# Tuning a nanobody against Arabidopsis glutaredoxin-C2

The starting design is a nanobody that rests its CDR2 and CDR3 loops against a strand and neighboring helices of glutaredoxin-C2 from *Arabidopsis thaliana*. Every structure and binding outcome here is a computer prediction, and none comes from an experiment.

Target: MAMQKAKEIVNSESVVVFSKTYCPYCVRVKELLQQLGAKFKAVELDTESDGSQIQSGLAEWTGQRTVPNVFIGGNHIGGCDATSNLHKDGKLVPLLTEAGAIAGKTATTSA

Starting nanobody: EVQLVESGGGLVKPGGSLRLSCAASGFTLEDYSMAWFRQAPGKEREFVSAIIRVGVTFYARSVKGRFTISRDNAKNSLYLQMNSLRAEDTAVYYCAAARRLYYLPDYSYYDYWGQGTLVTVSS

Folding the sequences together gives this model.
Amino acid sequence: MAMQKAKEIVNSESVVVFSKTYCPYCVRVKELLQQLGAKFKAVELDTESDGSQIQSGLAEWTGQRTVPNVFIGGNHIGGCDATSNLHKDGKLVPLLTEAGAIAGKTATTSA
Amino acid sequence: EVQLVESGGGLVKPGGSLRLSCAASGFTLEDYSMAWFRQAPGKEREFVSAIIRVGVTFYARSVKGRFTISRDNAKNSLYLQMNSLRAEDTAVYYCAAARRLYYLPDYSYYDYWGQGTLVTVSS
Repeated sequence: MAMQKAKEIVNSESVVVFSKTYCPYCVRVKELLQQLGAKFKAVELDTESDGSQIQSGLAEWTGQRTVPNVFIGGNHIGGCDATSNLHKDGKLVPLLTEAGAIAGKTATTSA
Repeated sequence: EVQLVESGGGLVKPGGSLRLSCAASGFTLEDYSMAWFRQAPGKEREFVSAIIRVGVTFYARSVKGRFTISRDNAKNSLYLQMNSLRAEDTAVYYCAAARRLYYLPDYSYYDYWGQGTLVTVSS
């Protein structure tokens, strides 16, 4: 079972996006994180030799089979809608900062 | 000295509601990742819910949509509103605090723990 591998990947990085290269929602999430200056690891399940097993392990572990499947600070966030809603609510940037994924602490407004 | 004291547990029928409280002293609750865990007889302690310093909340899959975590920073207290209770929710519920954002379901990262409050869901 690849569930343990999925957990190890998630715990190794501040942000992990389980993704597929052809998925428009996956692209949208990765672009949002890039725009915010966040460090993240994308695991492209369609190019991984064990990608389907990892995806099944994620479903068993989290209840979510779909991609994008986003983890911040090792914690399951959800998909594109969940991530986008955190951003709309003004919570995504502070969460990324708390997880150490945004390199700069203060944005453009501080002296 | 740091203390976490849970209250509000009790006996409730399936479908009922309870509200748990956790009073913190010796530290500012707002500066911590705060969580509820529970432990049923014969099982490992399991994650229920957390609220982190920046106010983002997390829920175990089994309780999402039924439980609501919140905090009152003025009272230095953490709460868990438990609705639509089921027999499998029967457990001792623990309040816990961690200084940093770690993997929230991993109880080994939590520095402070309360003594627990018993919730029994039974006909």

Numbering runs sequentially along each chain, without an antibody scheme. The nanobody's Y102 and L104 make backbone hydrogen bonds to target N75, while its F58 lies against target N75 and I77. Its R53 forms a salt bridge with target E98. Each variant is built on the best design so far, called the template.

## V54A+L101I+L104V

What happens when three hydrophobic contacts change shape? V54 touches target P94, L101 meets target E98 and A99, and L104 holds target N75.

The result is a predicted loss. The variant has no reliable placement, so contacts cannot say which mutation is responsible.

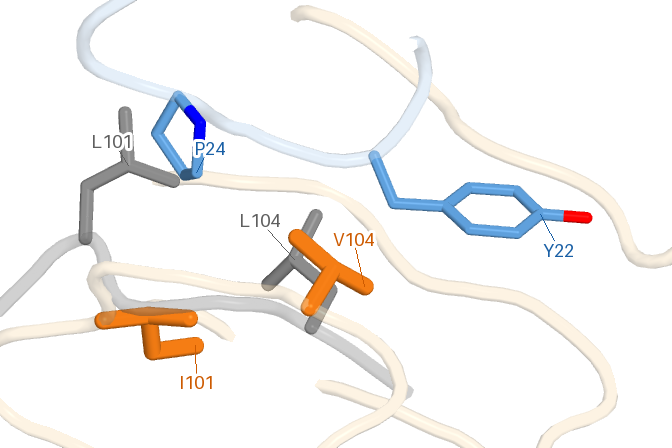
L101I and L104V near target Y22 and P24, with the old binder laid onto the new pose, old side chains gray, new ones orange and target residues blue. These views use one predicted model apiece and draw its polar contacts as dashes; some don't hold up in repeat predictions, and the text doesn't count them.

## V54A+L101G+L104I

How do glycine and isoleucine fare at those leucine positions, again with alanine replacing the valine beside target P94?

They too are predicted to be harmful, and the binding geometry is uncertain. Glycine removes a side chain and loosens the backbone, which may unsettle CDR3.

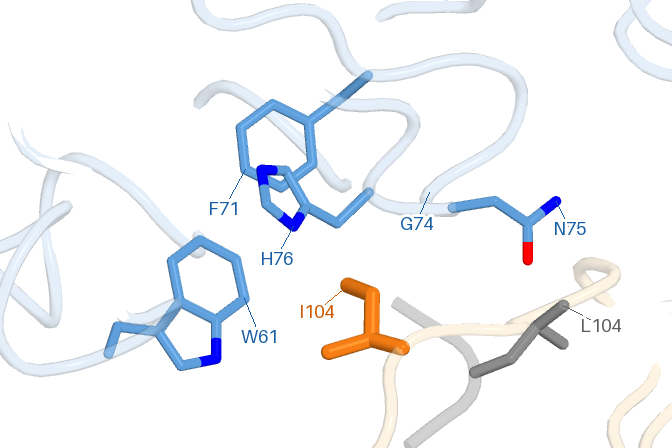
L104I near target W61, N75 and H76, with the old binder overlaid on the new pose.

## V54A+V56I+P105K

What if V54A comes with mutations at V56, which leans on target K91, and P105, which grazes target N75?

Another predicted loss follows, with no dependable pose to explain it. The starting design remains the template.

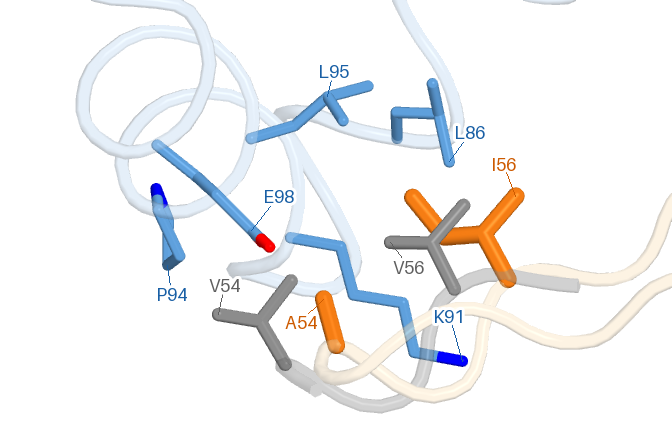
V56I and V54A beside target L86, K91 and P94.

## I52V+Y102K+P105Q

Does a smaller residue at 52 suit a more polar CDR3? I52 brushes target L95, Y102 bonds through its backbone to target N75, and P105 just reaches that asparagine.

This is a predicted gain, and it becomes the template. The new residues make only light contact, but L101 now reaches target L95, and Y103 rests against target N11 and bonds to its backbone. The benefit may come from the loop resettling, though no single mutation can claim it.

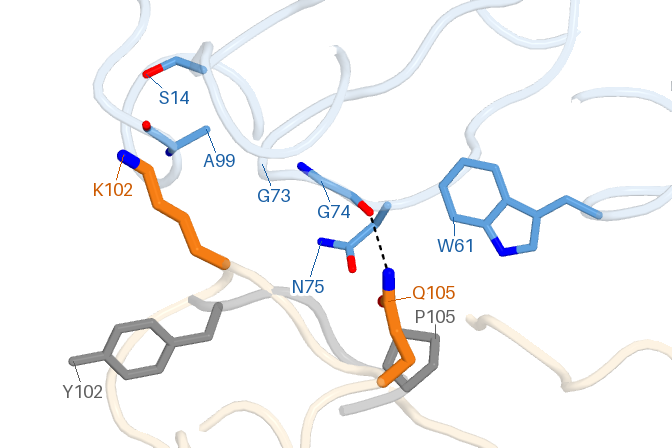
Y102K and P105Q near target W61, G73 and N75.

## Y103I

Can isoleucine replace a tyrosine that touches target N11 and G74 and hydrogen-bonds to the target backbone at N11 and G73?

The swap is predicted to be slightly helpful and is kept. I103 retains only the packing against N11, and L101 leaves target L95, but K102 gains a backbone bond to target N75. Losing the ring may let the loop sit better along the strand.

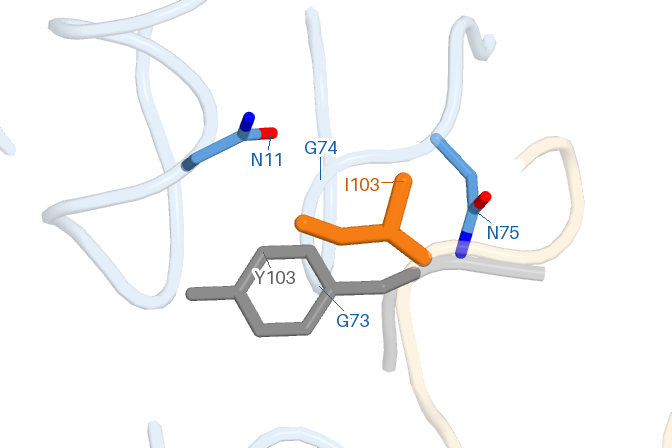
Y103I beside target N11, G73, G74 and N75.

## F58H+R100N+K102Y

What comes of changing F58, which covers target N75 and I77, along with R100, which skims target E98, and K102, bonded to target N75?

The predicted loss is large, and no convincing pose emerges. Polar histidine may cover I77 poorly, but the other mutations could contribute.

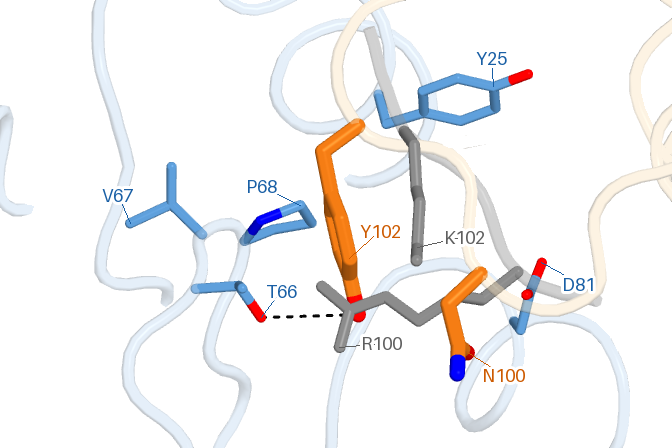
K102Y and R100N near target Y25, V67 and D81, with the old binder laid onto the new pose.

## V52T+I103Y+Q105R

How does tyrosine do back at 103, in new company? In the template, I103 touches target N11, V52 grazes target L95, and Q105 brushes target W61 and N75.

The combination is predicted to be harmful. Y103 recovers its hydrogen bonds and T52 presses against L95, while R105 finds no lasting partner. Meanwhile V56 loses target L86 and F58 loses target I77, suggesting that the added bonds do not repay lost hydrophobic packing.

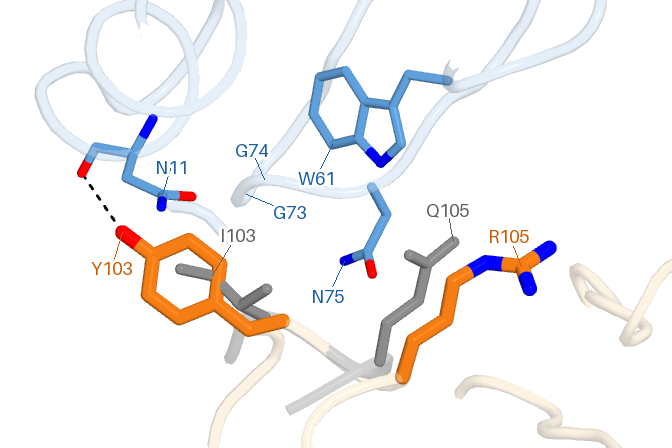
I103Y and Q105R near target N11, W61 and G73.

## F58Q+R100Q+L101D

Will the interface take two glutamines and an aspartate? F58 covers target N75 and I77, R100 skims target E98, and L101 touches target E98 and A99, with a backbone bond to E98.

A large predicted loss results, without a trustworthy pose. Plausibly, aspartate repels E98 while glutamine gives up the aromatic cover over the strand.

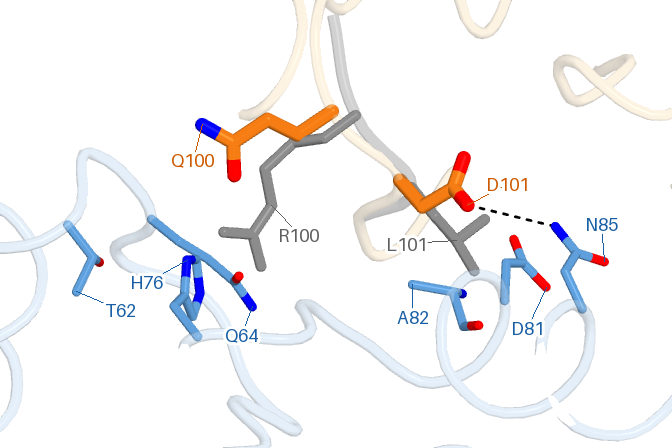
L101D and R100Q near target Q64, H76 and D81, with the old binder overlaid on the new pose.

## L104V

Does side-chain length matter at L104, which lies against target N75 and bonds to it through the backbone?

Valine is predicted to be harmless but no better, so the template keeps leucine. Both interactions survive, probably because a backbone bond needs no long side chain. This hints that L104V was not the main trouble in the first variant.

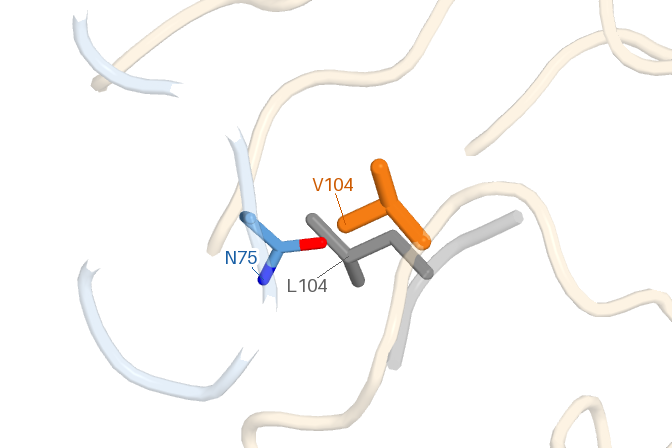
L104V beside target N75.

## V54Y+R99Y+I103L

What do two tyrosines and a leucine bring? V54 sits against target P94, I103 meets target N11, and R99 has no regular partner on the target.

They bring a large predicted loss. Y54 and L103 keep the old partners and Y99 grazes target E98, so the contacts explain little. Bulk at 54 or an altered CDR3 shape might be responsible.

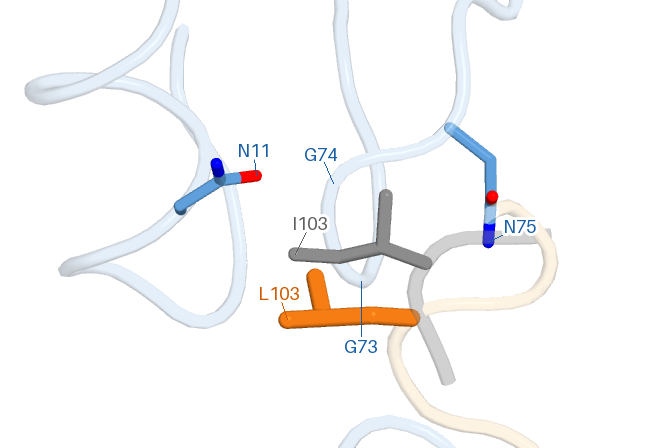
I103L near target N11, G73, G74 and N75.

## V54A+R100P+L101G

How does a proline-glycine pair behave alongside V54A? V54 touches target P94, R100 skims target E98, and L101 holds target E98 and A99.

The variant is predicted to be harmful. P100 settles against E98, but A54 and G101 make only faint contact, and K102 loses its bond to target N75. Removing the leucine and reshaping the backbone probably weakens the loop's support.

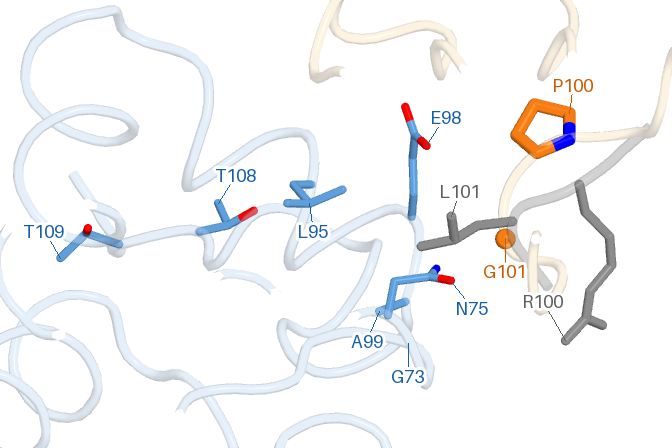
L101G and R100P near target N75, E98 and A99.

## V54A+Y107K+S108N

What if V54, against target P94, shrinks while the other mutations fall on residues with no sustained target contact?

A predicted gain makes this the new template. A54 nestles against target P94 and L95 and makes a backbone bond to target E98, while K107 and N108 stay off the interface. Alanine may let CDR2 approach the helix, though its earlier appearances show that it guarantees nothing.

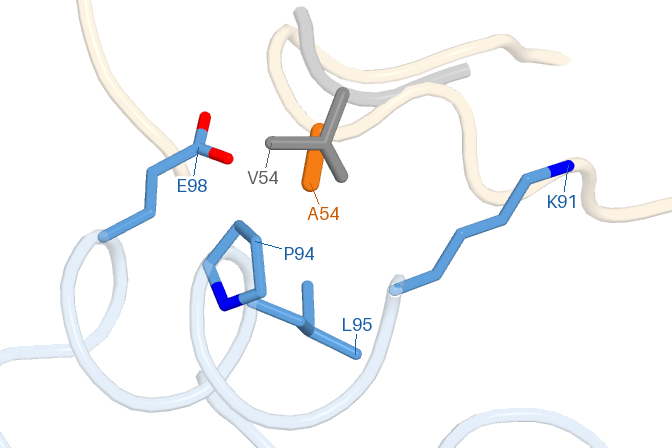
V54A beside target K91, P94, L95 and E98.

## L29I

Does it matter if L29, a CDR1 residue without a stable target partner, becomes isoleucine?

The prediction is essentially unchanged, and the template stands. I29 also stays clear of the target, which likely explains the indifference. A new bond from R100 to the backbone of target S110 brings no evident benefit.

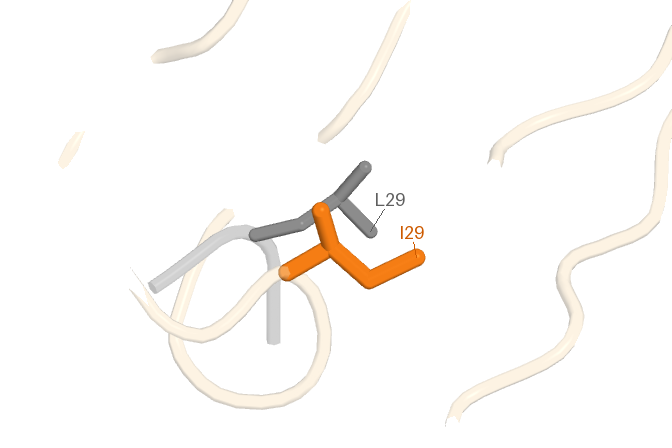
L29I, with no target residue close enough to draw.

## L29I+E30S+A54V

What happens when valine returns to 54 with two mutations outside the interface? A54 touches target P94 and L95 and bonds to target E98.

The outcome is a predicted loss. V54 keeps the packing but lacks the bond, and V56 loses target L95, although R53 gains a salt bridge with E98. This fits a preference for alanine, but E30S cannot be ruled out.

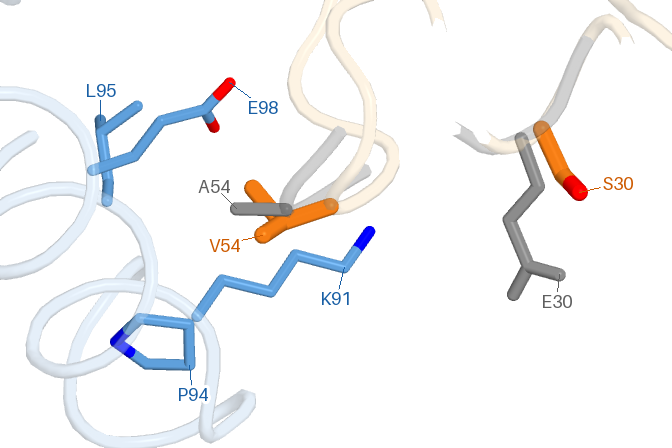
A54V and E30S, shown with target K91, P94, L95 and E98.

## K102Y

K102 bonds to target N75 through its backbone, so does its side chain matter?

Restoring tyrosine alone is predicted to be harmful. That bond persists and R53 gains its salt bridge, but I103 loses target N11 and the nanobody's R61 loses a bond to the backbone of target E60. The ring may shift how the nanobody sits.

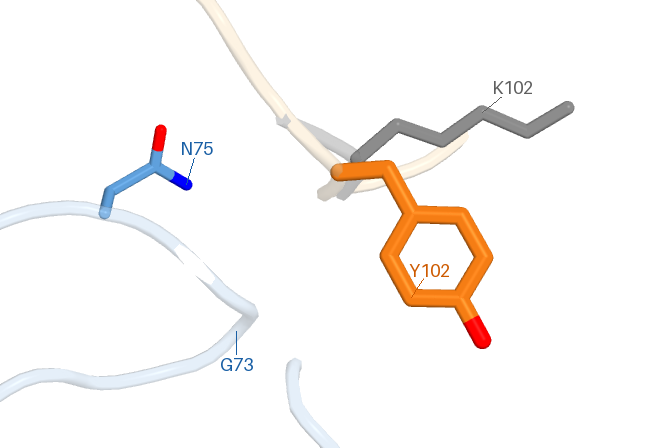
K102Y beside target G73 and N75.

## V52N

Can asparagine stand in for V52, which only brushes target L95 and E98?

This single mutation causes a large predicted loss and leaves the pose unresolved. Valine may support CDR2 from a sheltered position where an amide is poorly accommodated.

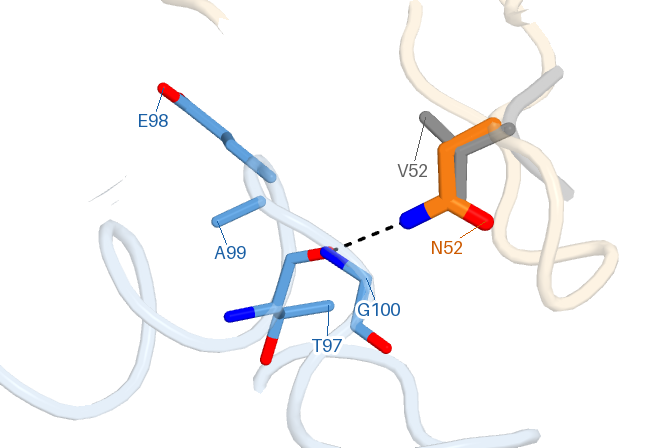
V52N near target T97, E98 and A99, with the old binder laid onto the new pose.

## What this target wants from a binder

The best design carries I52V+V54A+Y102K+Y103I+P105Q+Y107K+S108N. It shows a large predicted gain over the start, with a confidently modelled interface.

Final nanobody: EVQLVESGGGLVKPGGSLRLSCAASGFTLEDYSMAWFRQAPGKEREFVSAIVRAGVTFYARSVKGRFTISRDNAKNSLYLQMNSLRAEDTAVYYCAAARRLKILQDKNYYDYWGQGTLVTVSS

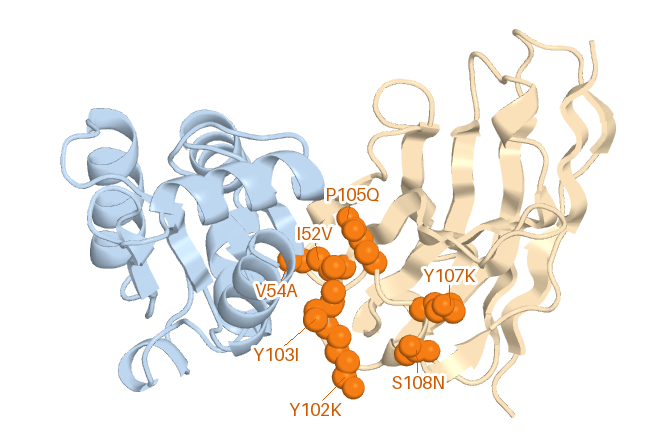
The final complex, with the target pale blue, the nanobody pale orange and mutated side chains as orange spheres.

Along the target's strand, the predictions favor backbone bonds to N75 from binder positions 102 and 104, with the binder's F58 covering target N75 and I77. Lysine beats tyrosine at 102, leucine or valine serves at 104, and isoleucine has a slight edge over tyrosine at 103, beside target N11.

Against the helices, they favor compact nonpolar binder residues: valine at 52 and 56, and probably alanine at 54. The binder's L101 rests on target E98 and A99, while its R61 reaches target E60 and T62.

The predictions argue most clearly against asparagine at 52. Polar replacements for F58, glycine or aspartate at 101, and tyrosine at 54 also look unfavorable, although each appears only in combination. An extra hydrogen bond or salt bridge does not reliably improve predicted binding when packing is lost elsewhere.